# Nanobody mutations against a Streptomyces barstar domain

The binder covers a mostly helical surface on a barstar (barnase inhibitor) domain-containing protein from Streptomyces. Acidic side chains lie along this surface beside a patch of small and nonpolar residues. Every binding outcome here is computed from a predicted structure, and nothing is measured.

Target sequence: MTLDPRPLAPALAAAEEAGWGVVRLDLDGVRSKAALMRRCARALAAPEWFGGNWDALADVLADLSWLPEAPGRLLAVTSWRGYAAERPEDWDTLTEVLEGAADFWREQRERDGAPPLTVLLSA

Starting nanobody (VHH): DVQLQESGGGLVQAGGSLRLSCAASGSVDSFSVMGWWRQAPGKEREFVARINRYGRTTLADSVKGRFTISIDSAENTLALQMNRLKPEDTAVYYCFAYKYRTYWGQGTQVTVSS

A model of the two together, with the target as the first chain:
């Protein structure tokens, strides 16, 4: 599964209209794994136990219980091209982790179940 | 590659109890989430319960108060204690484990007779 960039403004508008929670992961200026993890922690309001590694990020994305209740969540990744160019292997890992989390919540969703998580790469 | 094996299914009278187990080829403590889904004949799969690495549990409304999910690190298993079983609990129960992707077991049959 591969994330294709999509326009941000229409997605934000649709999420707001539907009452979805929005998490904005802005990667402007991010050029290291350590900086990426700090930005993820901030964007997700990660708990203090967040260890700043891929396993910890997967754990956070599979929980999200501390975020405001919503019928769905949009995780919008912005200003990502610089990081993707500078750290292509870590970028591949990040996208796989994000896609896995979206798939996890889709599989947990049922008529009265968990809210979906949608990941968007801004165009 | 992760392998999951369910056990403990069977035939039980309504009001009875069963305990399902799910053995994992990797450490159960390494997964972000483990849990159970079920599928009754002619119906779509439905969520039953999940537990995360930190012990937070979520149960479907239909089983809340009757089912308990737990991890036994010493036995390296995930368990589902099912009490006060009803005929509508009849289904194939599937174990799942999530770490970056979801792994599924092959299922174990639970049949609750009235």

Numbering runs sequentially along each chain and follows no antibody scheme. At the start, the binder's CDR1 and CDR2 meet target D59 and D63, while CDR3 reaches from target D55 across A62, G100 and F104 to E107. Each variant is made from the parent sequence, the best design up to that point.

## S32R and T102R

As far as predicted binding goes, S32R with T102R is strongly detrimental. In the parent, binder S32 in CDR1 hydrogen-bonds to target D59, and binder T102 in CDR3 to target E107. Arginines might seem to suit these acidic partners, but the variant has no reliable modelled placement to explain the loss.

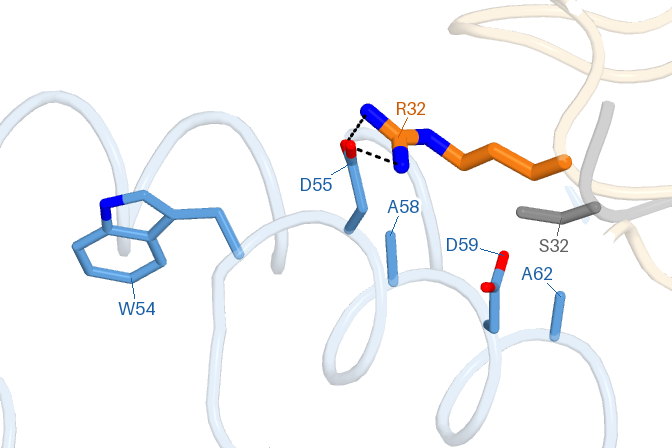
S32R, with the old side chain in gray, the new one in orange, and target residues including D55, A58 and D59 in blue. Throughout, dashed lines are the polar contacts of just the one model drawn; a bond that most other predictions lack is treated as absent in the text.

## Y98L and Y100S

With the parent sequence as the baseline, Y98L with Y100S sharply lowers predicted affinity. Both tyrosines belong to CDR3: Y98 lies against target A62, G100 and F104, while Y100 touches target A58 and V97 and hydrogen-bonds to D55. The new contacts are uncertain, but removing both rings probably leaves much of this surface uncovered.

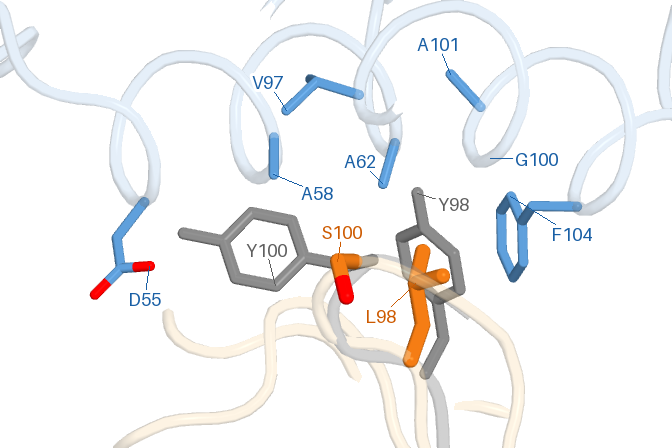
Y98L and Y100S, with target D55, A62, V97 and F104.

## Y98N

Predicted affinity for the Y98N variant goes down steeply. No dependable pose emerges. Asparagine can form hydrogen bonds, as binder Y98 does with the backbone of target G100 and A101, but it is probably too small and polar to replace the ring.

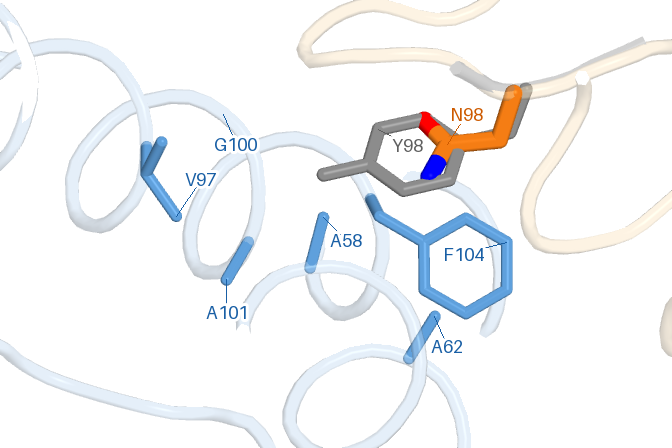
Y98N, with target A62, G100, A101 and F104.

## S32K and R53D

The S32K and R53D variant shows greatly reduced predicted binding. Binder R53, in CDR2, forms a salt bridge with target D59, which is also the partner of binder S32. Aspartate could repel D59 and lysine could crowd it, though the variant's position is too uncertain to tell.

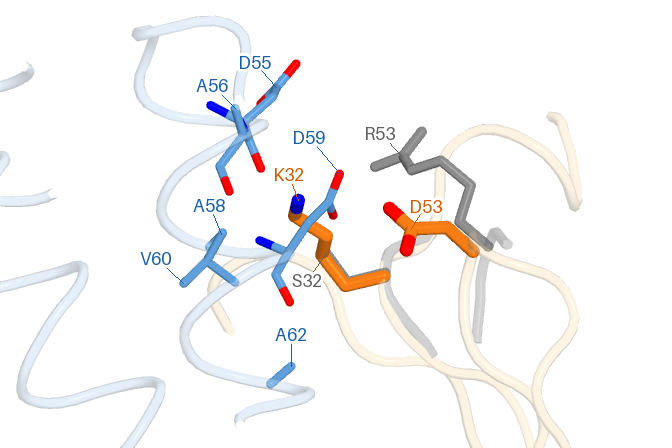
S32K and R53D laid onto the parent's pose, with target D55, A58 and D59.

## R53V and T102K

Taken as a pair, R53V and T102K appear to strongly disfavor binding in the model. Valine cannot keep the salt bridge to target D59, and lysine is much longer than the threonine that meets target E107. Without a trustworthy pose, neither explanation can be checked.

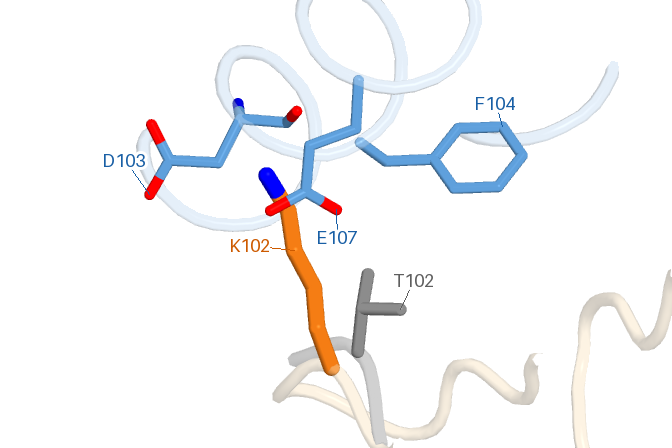
T102K laid onto the parent's pose, with target D103, F104 and E107.

## S32P and Y98W

For predicted binding, S32P with Y98W is roughly neutral, and the parent sequence stays. Binder P32 rests against target A58 and D59 without the serine's hydrogen bond. Binder W98 covers target A62, G100, A101 and F104 without the tyrosine's bonds to the backbone. Those hydrogen bonds may be dispensable, or the added contact may offset their loss.

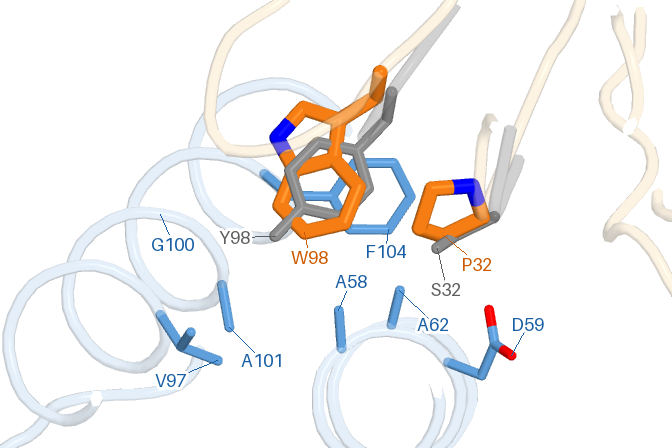
Y98W and S32P, with target D59, A62, G100 and F104.

## R50S

Relative to the parent sequence, R50S raises predicted affinity and is carried forward. This CDR2 position trades a hydrogen bond to target Q108 for one to target R111. Binder framework residue F47 also gains contact with R111, while binder R56 loses its bond to target S65. Removing a long, positive side chain plausibly lets the target's own arginine approach.

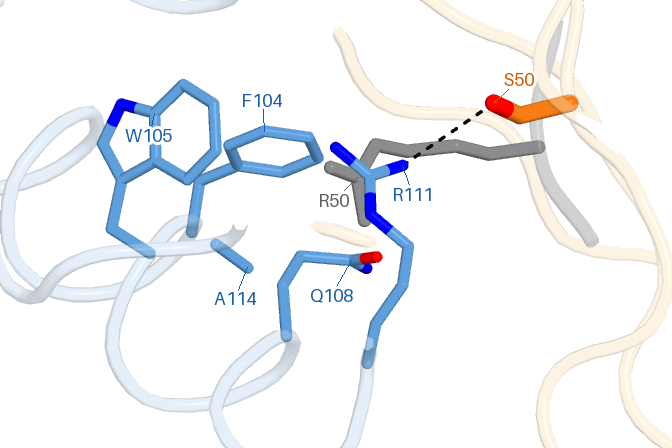
R50S, with target F104, Q108 and R111.

## Y98H

Predicted affinity for the Y98H variant goes down. Histidine still touches target F104 but loses A62, G100 and A101, suggesting that its smaller ring cannot span the patch. Binder Y100 also loses its bond to the backbone of target D55, although binder K99 gains contact with that residue and a salt bridge to target D59.

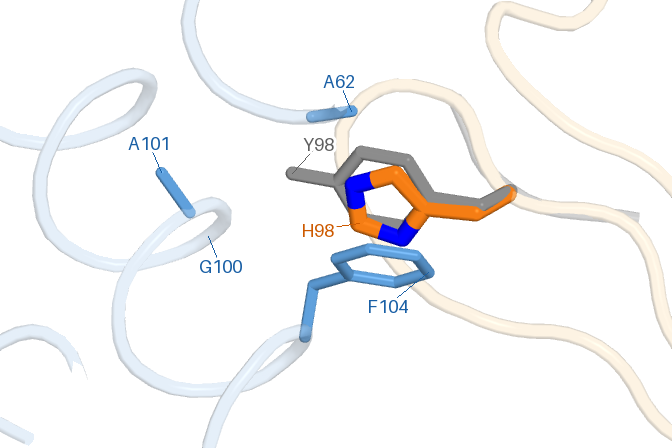
Y98H, with target A62, G100, A101 and F104.

## T102N

The T102N variant shows improved predicted binding and becomes the parent sequence. Asparagine stays against target E107 but hydrogen-bonds to the backbone of target D103 instead, perhaps because its amide reaches farther than threonine's hydroxyl. Binder W37 and F96 gain contact with target R111 and F104, respectively, and binder D61 no longer sits close to the similarly charged target D112.

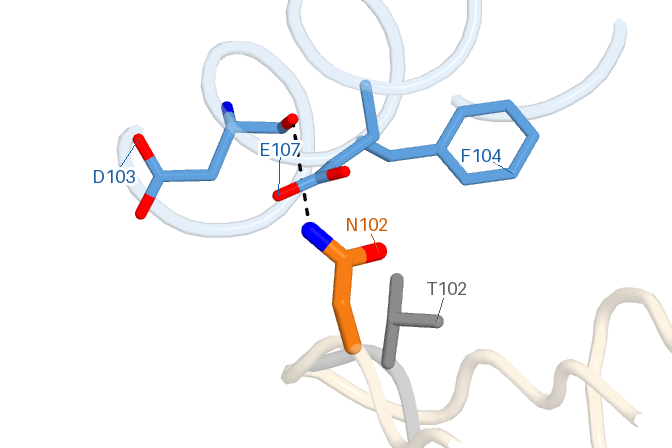
T102N, with target D103, F104 and E107.

## R56D and F96L

Taken together, R56D and F96L appear to heavily disfavor modelled binding. CDR2 loses the salt bridge from R56 to target D63, and CDR3 loses the contact between F96 and target F104. Neither replacement finds a lasting partner, and binder W37 parts from target E107 and R111. The charge reversal, the missing ring or both could be responsible.

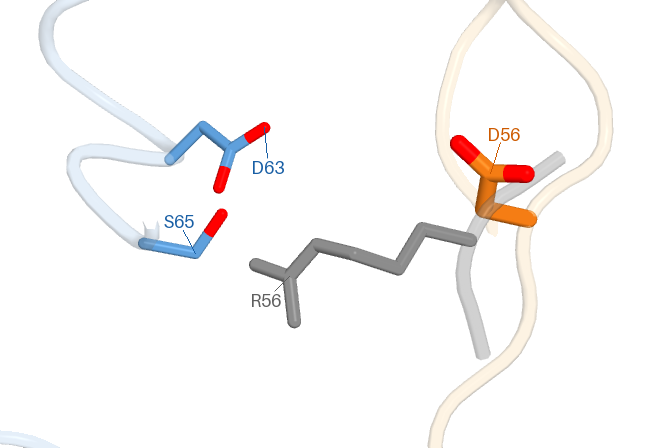
R56D, with target D63 and S65.

## Y98F and Y100W

As far as predicted binding goes, Y98F with Y100W is beneficial, and both are kept. Binder F98 covers target A62, G100 and F104 with no hydroxyl to bond to the backbone. Binder W100 retains target W54, V97 and a hydrogen bond to D55, gives up A58 and the D55 backbone, and extends to T93 and E96. Binder R101 gains a salt bridge with target E96. The larger ring's reach may explain the gain, but neither mutation is tested alone.

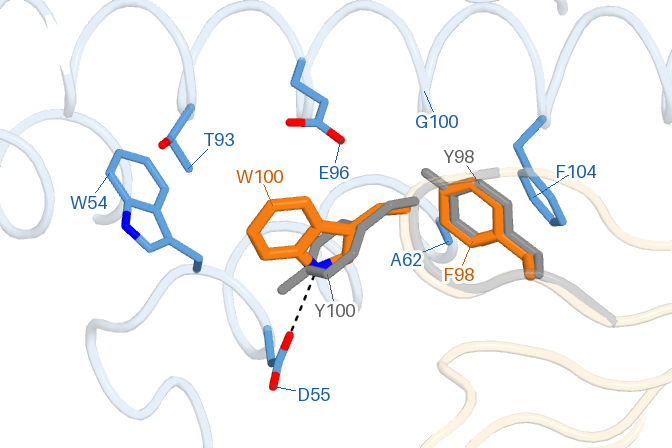
Y100W and Y98F, with target W54, D55, T93, E96 and F104.

## R53G and F98W

Against the parent sequence, R53G with F98W greatly lowers predicted affinity. Glycine gives up the salt bridge to target D59, while tryptophan adds contact with target A58 and A101. Binder W100, R101 and N102 lose their polar links to target D55, E96 and D103. The bulkier ring may shift CDR3, although its earlier tolerance alongside S32P makes the missing salt bridge a suspect too.

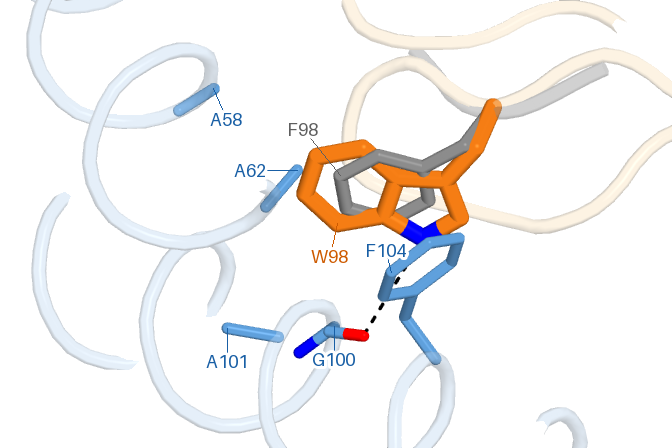
F98W, with target A58, A62, A101 and F104.

## S32R and F98Y

Predicted affinity for the S32R and F98Y variant falls sharply. Binder R32 forms salt bridges with target D55 and D59, and binder Y98 regains a bond to the backbone of target G100. However, binder W100 loses its contact with target W54 and its hydrogen bond to D55. Arginine may compete for D55, so that new salt bridges come at a neighbor's expense.

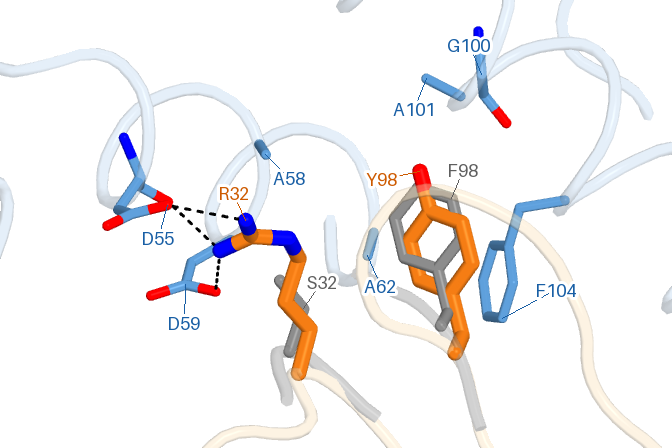
F98Y and S32R, with target D55, D59, G100 and F104.

## Y54V and N102H

The Y54V and N102H variant shows much weaker predicted binding. In the parent, Y54 of CDR2 lies against target W49 and hydrogen-bonds to D59. Valine lacks that reach, and histidine may not reproduce asparagine's bond to the backbone of target D103, but the model cannot place this variant reliably.

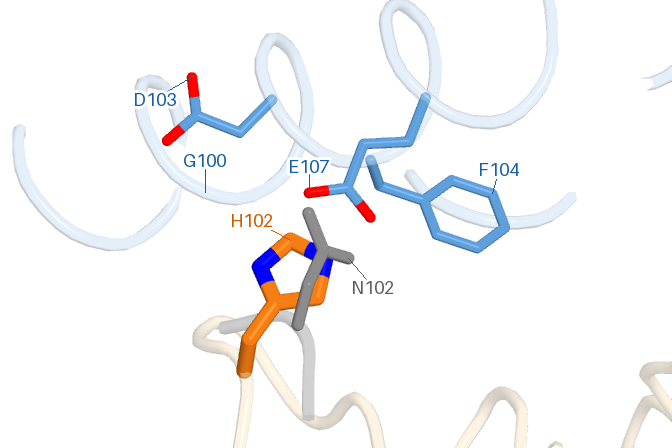
N102H, with target G100, D103, F104 and E107.

## R53K and N102R

In combination, R53K and N102R appear to strongly disfavor predicted binding. Lysine preserves the positive charge facing target D59, whereas arginine adds length and charge beside target D103. The second change is chemically larger, but there is no credible pose to show its effect.

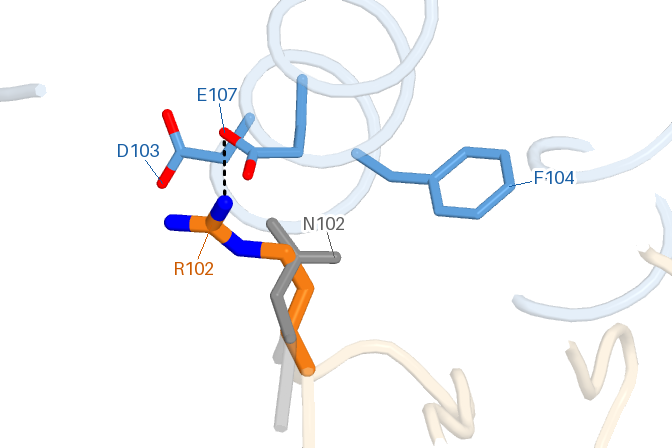
N102R, with target D103, F104 and E107.

## R53G and F96P

For modelled binding, R53G with F96P is highly detrimental. The pair removes the charge that meets target D59 and a ring that meets target F104. Proline may also distort the base of CDR3, though the variant's contacts remain unresolved.

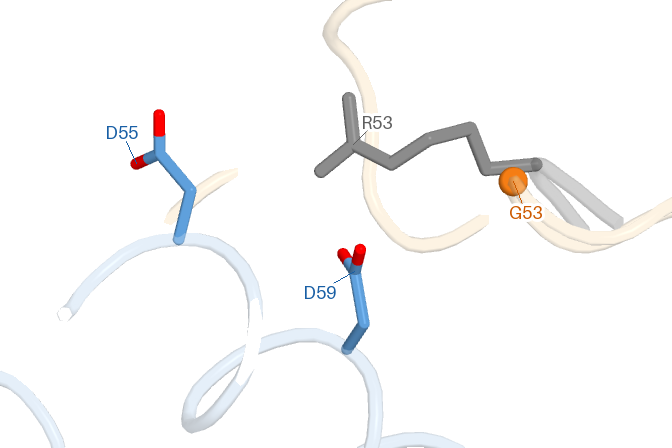
R53G, with target D55 and D59.

## S50V and R53K

With the parent sequence as the baseline, S50V with R53K raises predicted affinity, and both are carried forward. Binder S50 only grazes target R111, while valine sits against it. Binder K53 keeps the salt bridge and lies against target D59, which binder Y54 releases, and binder R56 regains its bond to target S65. Better filling at position 50 may contribute, but its effect is not isolated. Lysine's acceptance here also points to N102R as the likelier problem in the earlier pair.

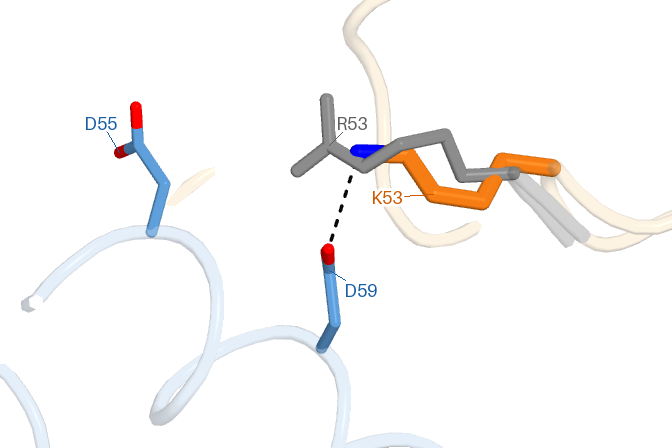
R53K, with target D55 and D59.

## F98L

Taken on its own, F98L appears to strongly disfavor predicted binding. Leucine reaches target G100 and F104 but not A62. Binder V50 also loses target R111, and binder N102 its bond to target D103, despite new framework contacts elsewhere. Nonpolar character alone seems insufficient without a broad, flat ring.

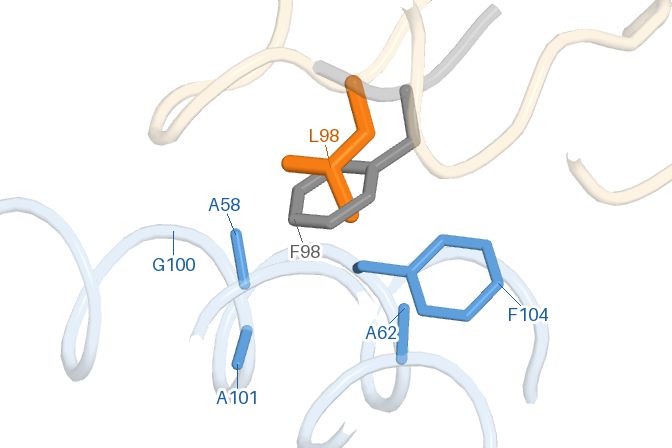
F98L, with target A62, G100 and F104.

## R50V, R53K, Y98F, Y100W and T102N

The best design carries these mutations relative to the start. It is predicted to bind far better, and its interface is modelled with confidence.

Final sequence: DVQLQESGGGLVQAGGSLRLSCAASGSVDSFSVMGWWRQAPGKEREFVAVINKYGRTTLADSVKGRFTISIDSAENTLALQMNRLKPEDTAVYYCFAFKWRNYWGQGTQVTVSS

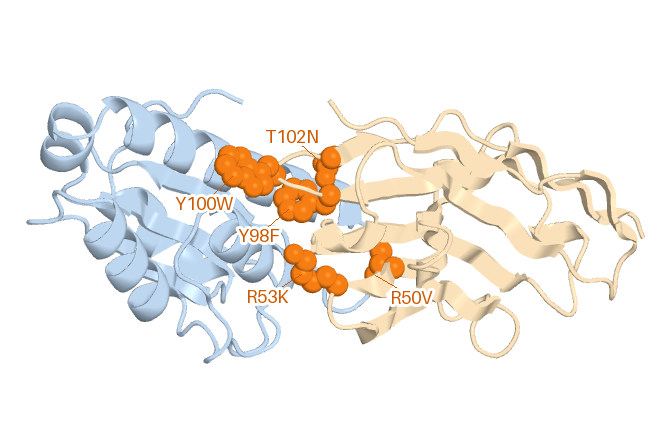
The whole final complex, with the target in pale blue, the binder in pale orange and side chains that differ from the start as orange spheres.

## What the target wants from a binder

The predictions favor an aromatic CDR3 over the target's helices. Binder position 98 suits a ring that spans target A62, G100 and F104: phenylalanine or tyrosine serves, while asparagine, histidine and leucine each fare worse. The best design pairs F98 with W100, which reaches target W54, T93, E96 and V97, and keeps binder F96 against target F104.

Around this core, the predictions favor positive side chains at binder 53 and 56, facing target D59 and D63, although the evidence comes from paired mutations. They also favor a small, uncharged residue at binder 50 beside target R111, and asparagine at binder 102 for the backbone of target D103.

Positive charge does not suit every part of this acidic surface. Every variant with arginine or lysine at binder 32 or 102 has far weaker predicted binding, always alongside a second mutation. The predictions argue for avoiding those substitutions and for preserving the central rings and existing salt bridges.